The surface that this binder covered on its target, a bacterial transcription regulator PadR N-terminal domain-containing protein, spanned helices, strands and loops. Arginines and lysines made much of it positively charged, while tyrosines and a proline offered places for nonpolar contact.

Target sequence: MTYQLGAALTDAIVLAIIAKGDTYGYSISQEMKKVTDLKESTLYPVLRRLQNHGYLGTYDQPFQGRNRKYYYLTPEGKKQYQHFVDEWITYRAGIEEIILGGTKNGQE

The starting design was a 79-residue minibinder that met this surface with two helices: SYLEREIKQMQEDGRDGLMDRYDQKVEKATKAIRAKSSDPGGNKKLIAAAKKPLMVEFERDFASFAKDFRAEVIAAHNQ

Predicted structure:
């Protein structure tokens, strides 16, 4: 059984991918597929929403006779990404305590 | 019209992303063909032949994207 991502975690992962460097939609899609089977029909609305919230900016770069749209984190996007990172540490610890607590008793 | 412009922009972005996928597949096929032969004329024909099914795949992928995207937009609007 595969865990599905919620909207907040999807947003966080997309921001994290772009925080590693400006990139374009197909590259983001490939990185997302390492964690979840996210369809392009889902990804591009997420990118547009993050852009409309002011977290992402865009620019075009010529590529092979056409423009390729690149995404970057705005200052607001960088702050939002850092907020997700900070909250993730606490959230992950809580999940791990519940899921793994029965398999890691102090008996050893 | 605001919603229509947003939908159009998202579809154009998705098409560009799928075109990037197509380009990557063509480059992979081109590399494989050139690794087997240094005949430019023969390679040109083989590359053109390899592009045809990849373009068909791209058109199918975009049609599927547009259908799924429309379904998701309708679902989000009805919340």
């Amino acid at each position: 059984m595969t865990y599905q991502l919620g909207a907040a975690l999807t947003d966080a992962i997309v921001l994290a991918i772009i925080a590693k460097g400006d990139t374009y939609g197909y590259s983001i899609s490939q990185e997302m597929k390492k964690v979840t089977d996210l369809k392009e029909s889902t990804l591009y609305p997420v990118l547009r929403r993050l852009q409309n919230h002011g977290y992402l900016g865009t620019y075009d770069q010529p590529f092979q006779g056409r423009n390729r749209k690149y995404y970057y984190l705005t200052p607001e996007g960088k702050k939002q990404y850092q907020h997700f990172v900070d909250e993730w540490i606490t959230y992950r610890a809580g999940i791990e305590e519940i899921i793994l607590g029965g398999t890691k008793n102090g008996q050893e | 019209s605001y919603l229509e412009r947003e939908i159009k922009q998202m579809q154009e972005d998705g098409r560009d992303g799928l075109m990037d996928r197509y380009d990557q597949k063509v480059e992979k096929a081109t590399k494989a063909i050139r690794a087997k032969s240094s005949d430019p004329g023969g390679n040109k024909k083989l590359i053109a032949a390899a592009k045809k099914p990849l373009m068909v795949e791209f058109e199918r992928d975009f049609a599927s994207f547009a259908k799924d995207f429309r379904a998701e937009v309708i679902a989000a609007h009805n919340q």

All structures and binding outcomes here were predicted by computation, and none was observed in an experiment. Each mutant was made from the running best, and its change was carried forward only where stated.

With M10E, in the binder's first helix, predicted affinity for the target fell. M10 had rested against the target's P45 and R48, and the mutant could not be placed with confidence. Although glutamate might have paired with the arginine, the site probably needed methionine's nonpolar surface.

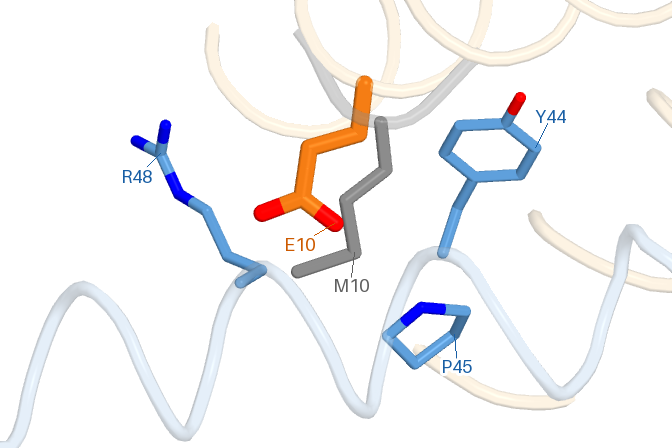
M10E is shown near target Y44, P45 and R48, with the old side chain in gray, the new one in orange and target residues in blue. Each close-up shows one of several predicted models, with close polar atoms joined by dashes; some don't hold up in repeat predictions, and the text doesn't count them.

Upon F65V, in the second helix, the modelled complex formed less readily. The phenylalanine had lain against target E40 and S41, and no reliable arrangement emerged without it. Valine was presumably too short to cover the same surface.

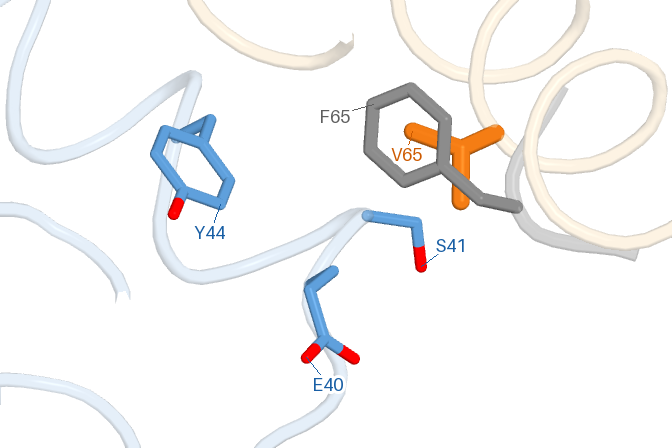
F65V is shown with target E40, S41 and Y44.

Predicted binding by the L18V mutant trailed that of the running best. This first-helix leucine had only grazed target E40, yet the binder's placement became uncertain. So slight a contact explained little, though valine's lower preference for helices may have mattered.

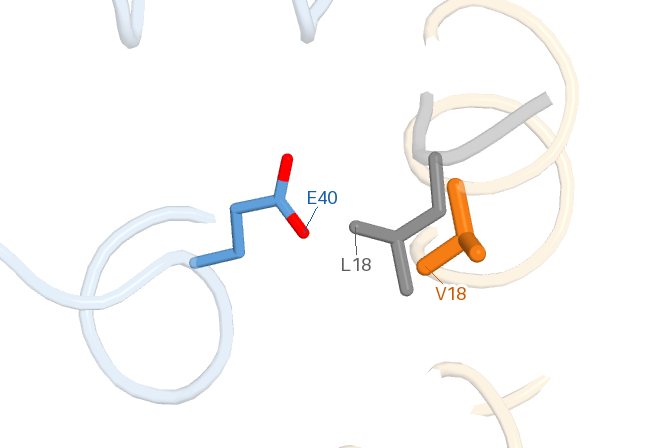
L18V is shown beside target E40.

With E72F, computed affinity stayed about where it was. The second-helix glutamate had hydrogen-bonded to target S41 and T42, whereas phenylalanine leaned on P45. The new nonpolar contact may have offset the lost bonds.

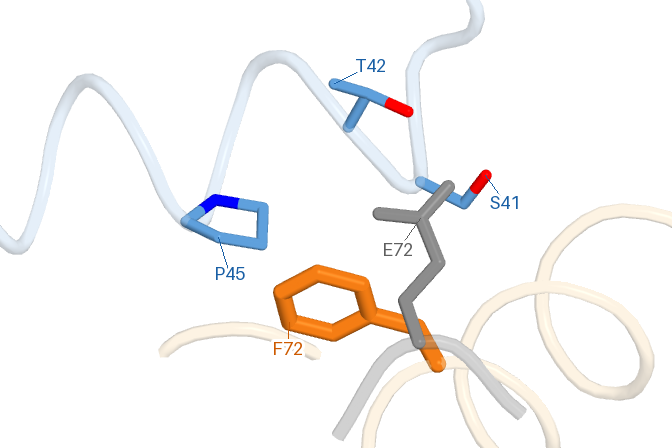
E72F is shown with target S41, T42 and P45.

Upon D13E, the complex was predicted to form less readily. From the first helix, D13 had pressed against target Y44 and made a salt bridge with K69. The mutant had no dependable placement despite keeping the charge, which suggested that side-chain length mattered here.

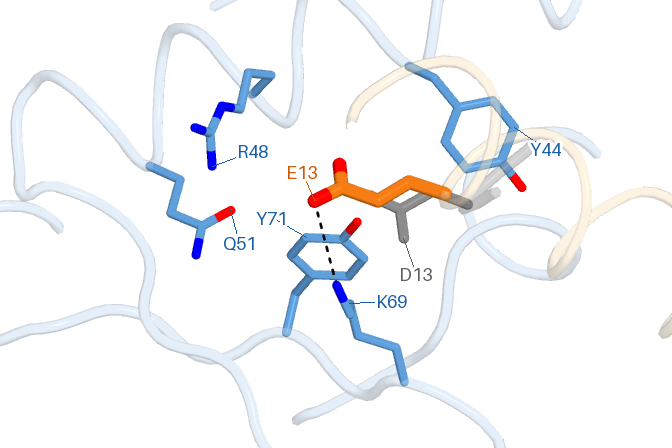
D13E is shown among target residues including Y44, R48 and K69.

Modelled binding by the M55E mutant surpassed that of the running best, and the change was kept. Neither residue at this second-helix position made lasting contact with the target, so contacts did not explain the gain. Extra negative charge might have suited the positive surface from a distance.

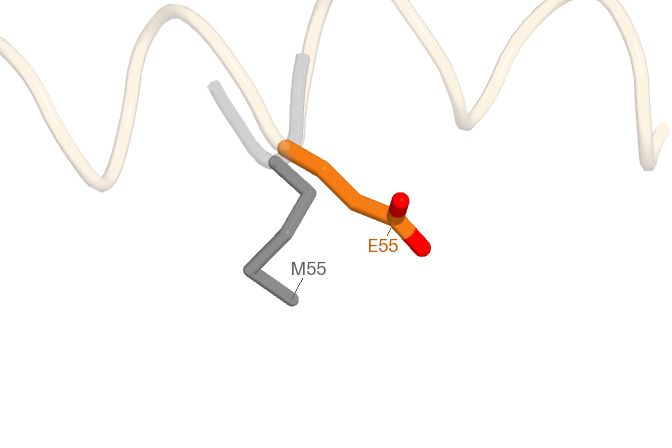
M55E is shown with no target residue close enough to draw.

With K31A, predicted affinity fell sharply. This first-helix lysine had no persistent target partner, yet the mutant could not be positioned reliably. The interface offered no explanation, though an effect on the binder's own fold was possible.

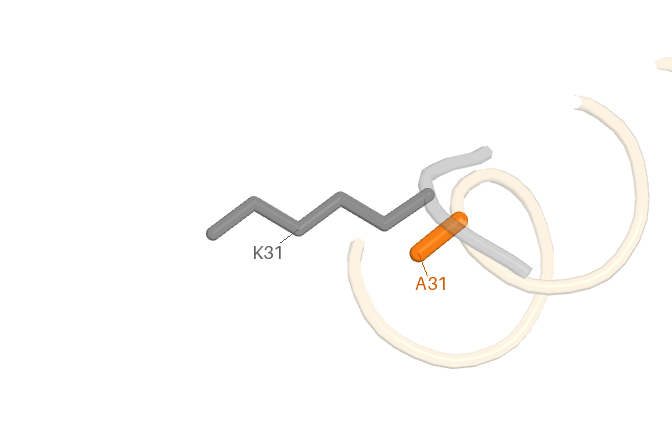
The K31A mutant is laid onto the earlier design's pose, with no target residue near enough to draw.

Upon L18Y, the computed complex formed less readily. Tyrosine, like leucine, only brushed target E40. Binder D23 and F69 gained contact with target F63 and S41, respectively, but binder E6 lost its hydrogen bond to N52. Binder R21 lost both its salt bridge to E40 and an unfavorable approach to target K33. The losses of polar bonds may have outweighed the gains.

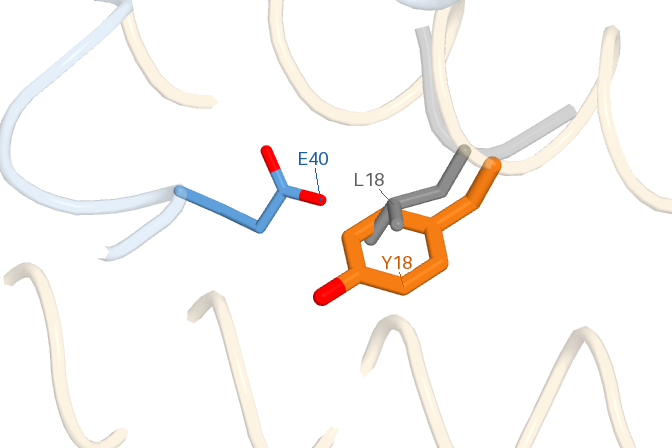
L18Y is shown beside target E40.

Predicted binding by the D13L mutant lagged far behind that of the running best, and its bound arrangement was uncertain. Leucine could not replace the salt bridge to target K69. Together with D13E, this suggested that the site beside target Y44 needed a side chain both short and acidic.

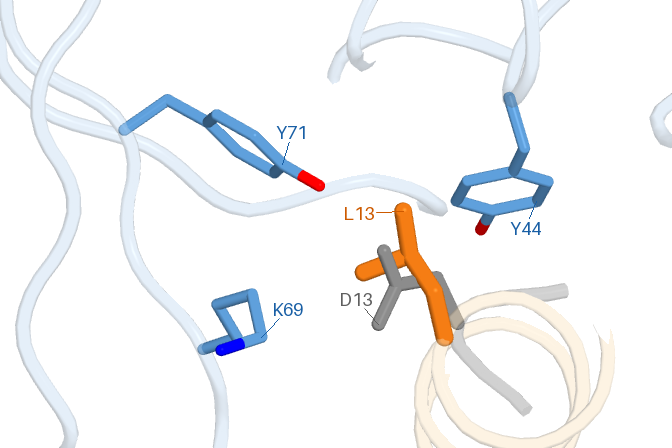
D13L is shown with target Y44, K69 and Y71.

With D16W, modelled affinity dropped steeply. The first-helix aspartate had made only glancing contact with target R66, and the mutant found no convincing placement. A bulky ring may have been hard to accommodate, and the change also removed a negative charge near an arginine.

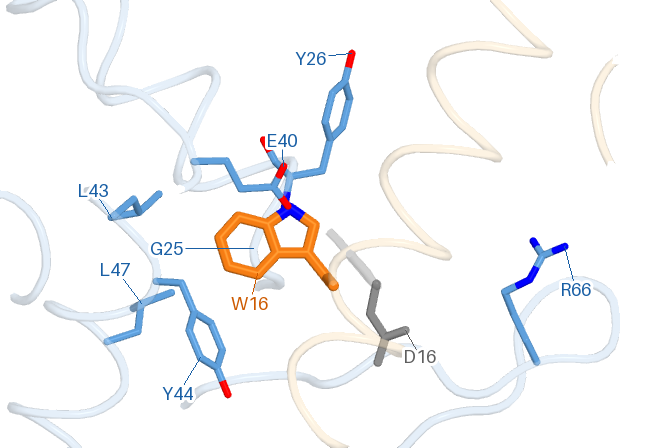
D16W is shown among target residues including Y26, E40, Y44 and R66.

Upon F69L, the complex was predicted to form far more readily, and this mutant became the running best. On the second helix, phenylalanine had touched target P45, while leucine met both S41 and P45. Binder F65 also reached target Y44, and binder V73 reached P45, although binder D68 lost its salt bridge to K39. The smaller side chain probably let the helix settle more snugly.

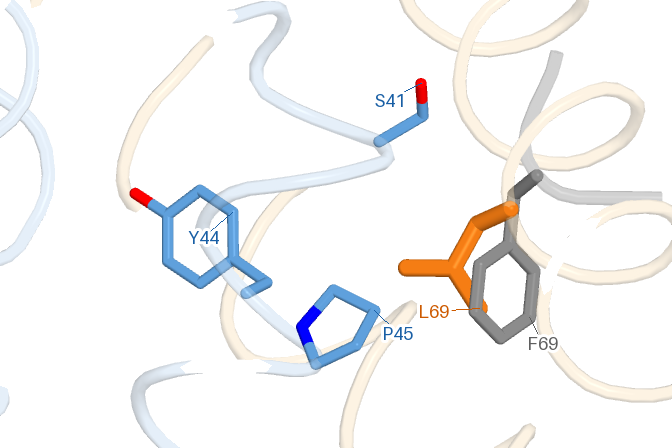
F69L is shown with target S41, Y44 and P45.

Computed binding by the D23E mutant resembled that of the running best. The longer first-helix side chain kept the salt bridge to target R66 and also lay against that arginine. Binder D16 gained a bridge to R66 and a hydrogen bond to the target's K69 backbone. These additions brought no evident benefit, and D23 stayed.

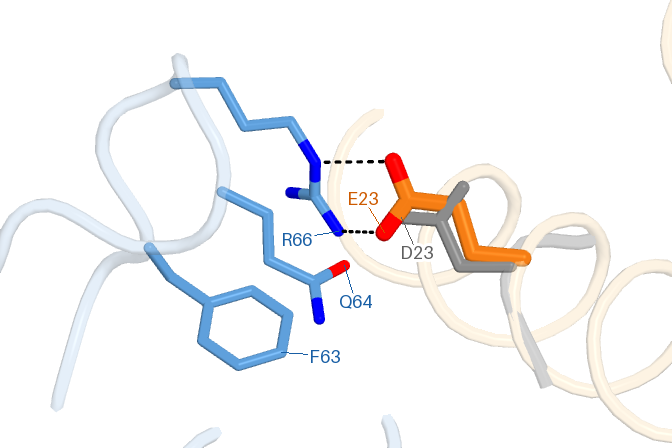
D23E is shown with target F63, Q64 and R66.

With E6G, predicted affinity declined. Early in the first helix, E6 had formed a salt bridge with target R48 and a hydrogen bond with N52, and glycine kept neither. Binder D13 picked up a bridge to R48, apparently too little compensation, while binder V73 lost contact with P45.

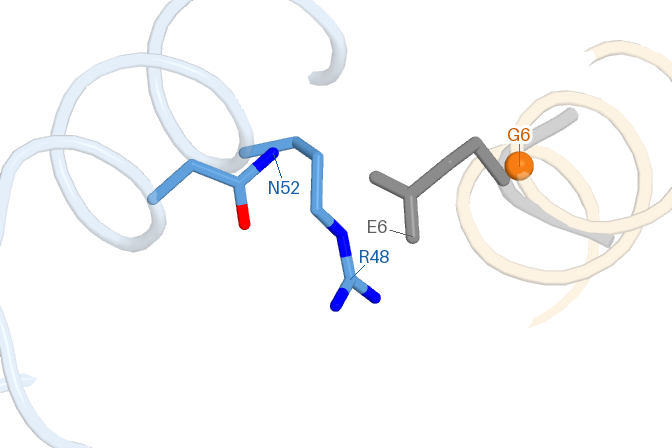
E6G is shown with target R48 and N52.

Upon L69D, the modelled complex formed far less readily. Aspartate still touched target S41, but both it and binder V73 lost hold of P45. A charged group was probably a poor partner for the proline's nonpolar ring, which phenylalanine and leucine had each contacted.

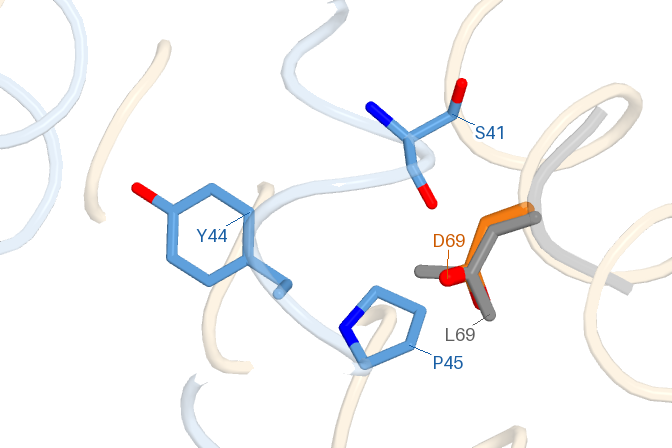
L69D is shown with target S41, Y44 and P45.

Predicted binding by the E6Q mutant fell short of that of the running best. Glutamine preserved the hydrogen bond to target N52 but lost the salt bridge to R48. Binder D13 again paired with R48, and it no longer nestled against K69. Taken with E6G, this pointed to negative charge as the useful feature at position 6.

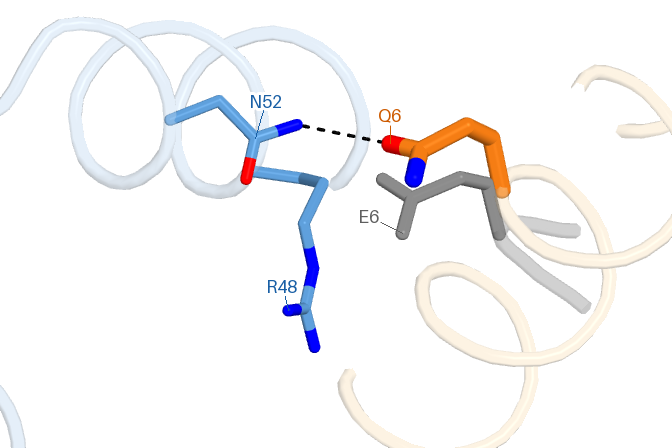
E6Q is shown with target R48 and N52.

With L18Y, now tried in a binder carrying F69L, computed affinity rose, and the change was kept. Leucine had made no sustained target contact in this background, whereas tyrosine lay against target E40 and hydrogen-bonded to it. Binder D16 gained salt bridges to R66 and R68. Meanwhile, binder D20 let go of target Y24 and its bridge to R66, and binder Q24 lost its hydrogen bond to Y26. Only F69L distinguished this mutant from the earlier L18Y, so it may have seated the binder where tyrosine could be useful.

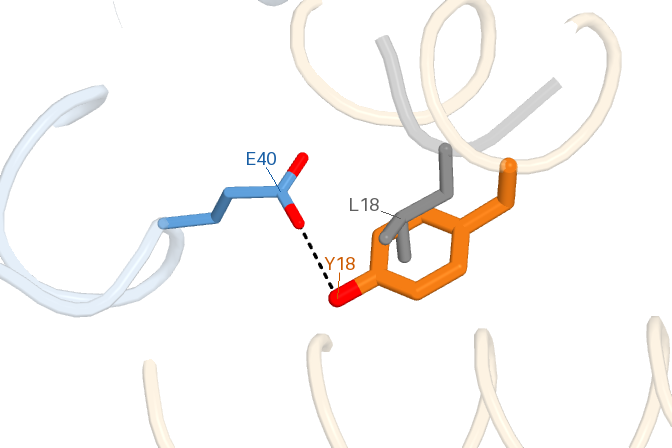
L18Y is shown next to target E40.

Upon D20E, the complex was predicted to form about as readily as before. Both acids, on the first helix, contacted target Y26 and bridged to R68, and glutamate also reached R66. Its greater flexibility may have cancelled the value of that bridge, and the change was not kept.

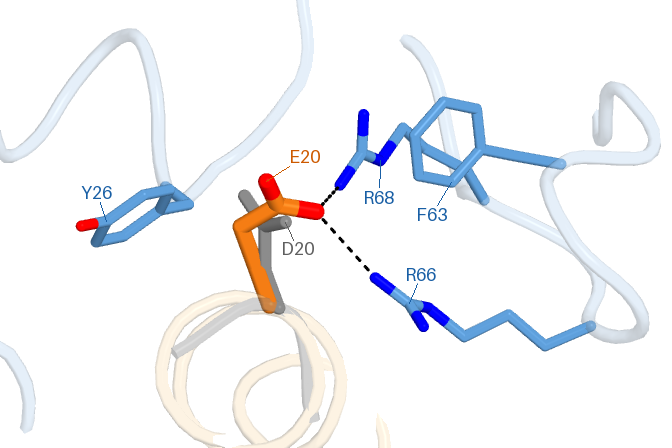
D20E is shown with target Y26, F63, R66 and R68.

Modelled binding by the R21W mutant trailed that of the running best. Tryptophan kept this first-helix position against target Y26 but gave up the salt bridge to E40. Binder D20 and Q24 recovered their earlier contacts, while binder D16 lost its bridges to R66 and R68. The aromatic ring apparently could not make up for the lost charge pairs.

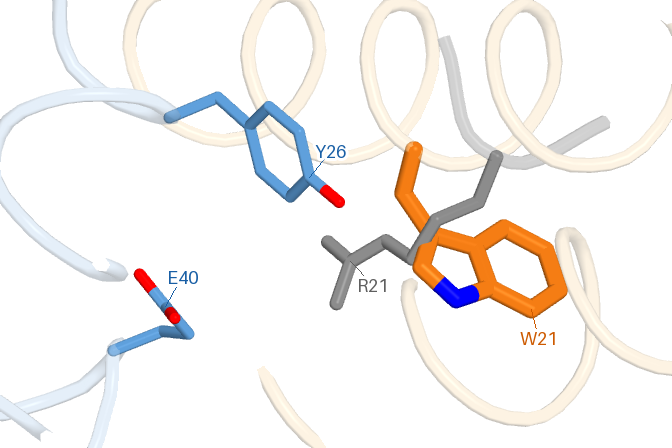
R21W is shown with target Y26 and E40.

The best design overall carried M55E, F69L and L18Y. It had a confidently modelled interface and was predicted to bind far better than the starting design.

Final sequence: SYLEREIKQMQEDGRDGYMDRYDQKVEKATKAIRAKSSDPGGNKKLIAAAKKPLEVEFERDFASFAKDLRAEVIAAHNQ

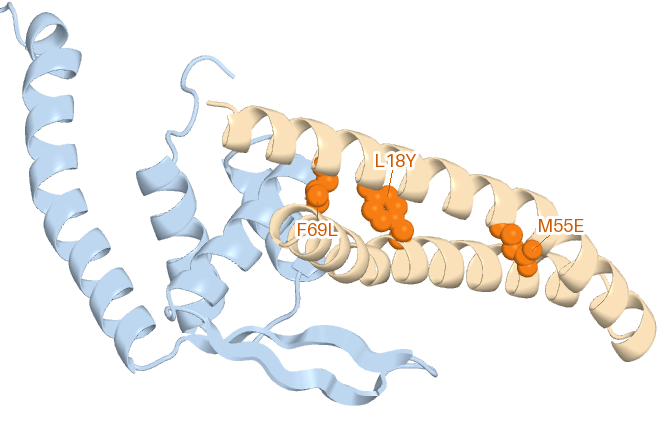
The whole final complex is shown with the target in pale blue, the binder in pale orange and the side chains that differ from the start as orange spheres.

Against this target, the predictions favored a first helix that offered acids to the basic side chains: binder E6 to R48, D13 to K69, and D16, D20 and D23 to the patch formed by R66 and R68. Position 13 did best with aspartate, while 20 and 23 accepted either acid. The same helix did best with methionine at 10 against target P45 and R48, and arginine at 21 opposite target E40. Tyrosine at 18 also engaged E40, but helped only once leucine occupied 69.

On the second helix, the predictions favored nonpolar cover for target S41, Y44 and P45, supplied by binder F65, V73 and especially L69. Position 72 tolerated glutamate or phenylalanine. Away from the interface, glutamate at 55 and lysine at 31 were preferred, for reasons the contacts did not reveal. The changes to avoid were acids at binder positions 10 and 69, loss of charge at 6, 13 or 21, tryptophan at 16, and valine at 18 or 65.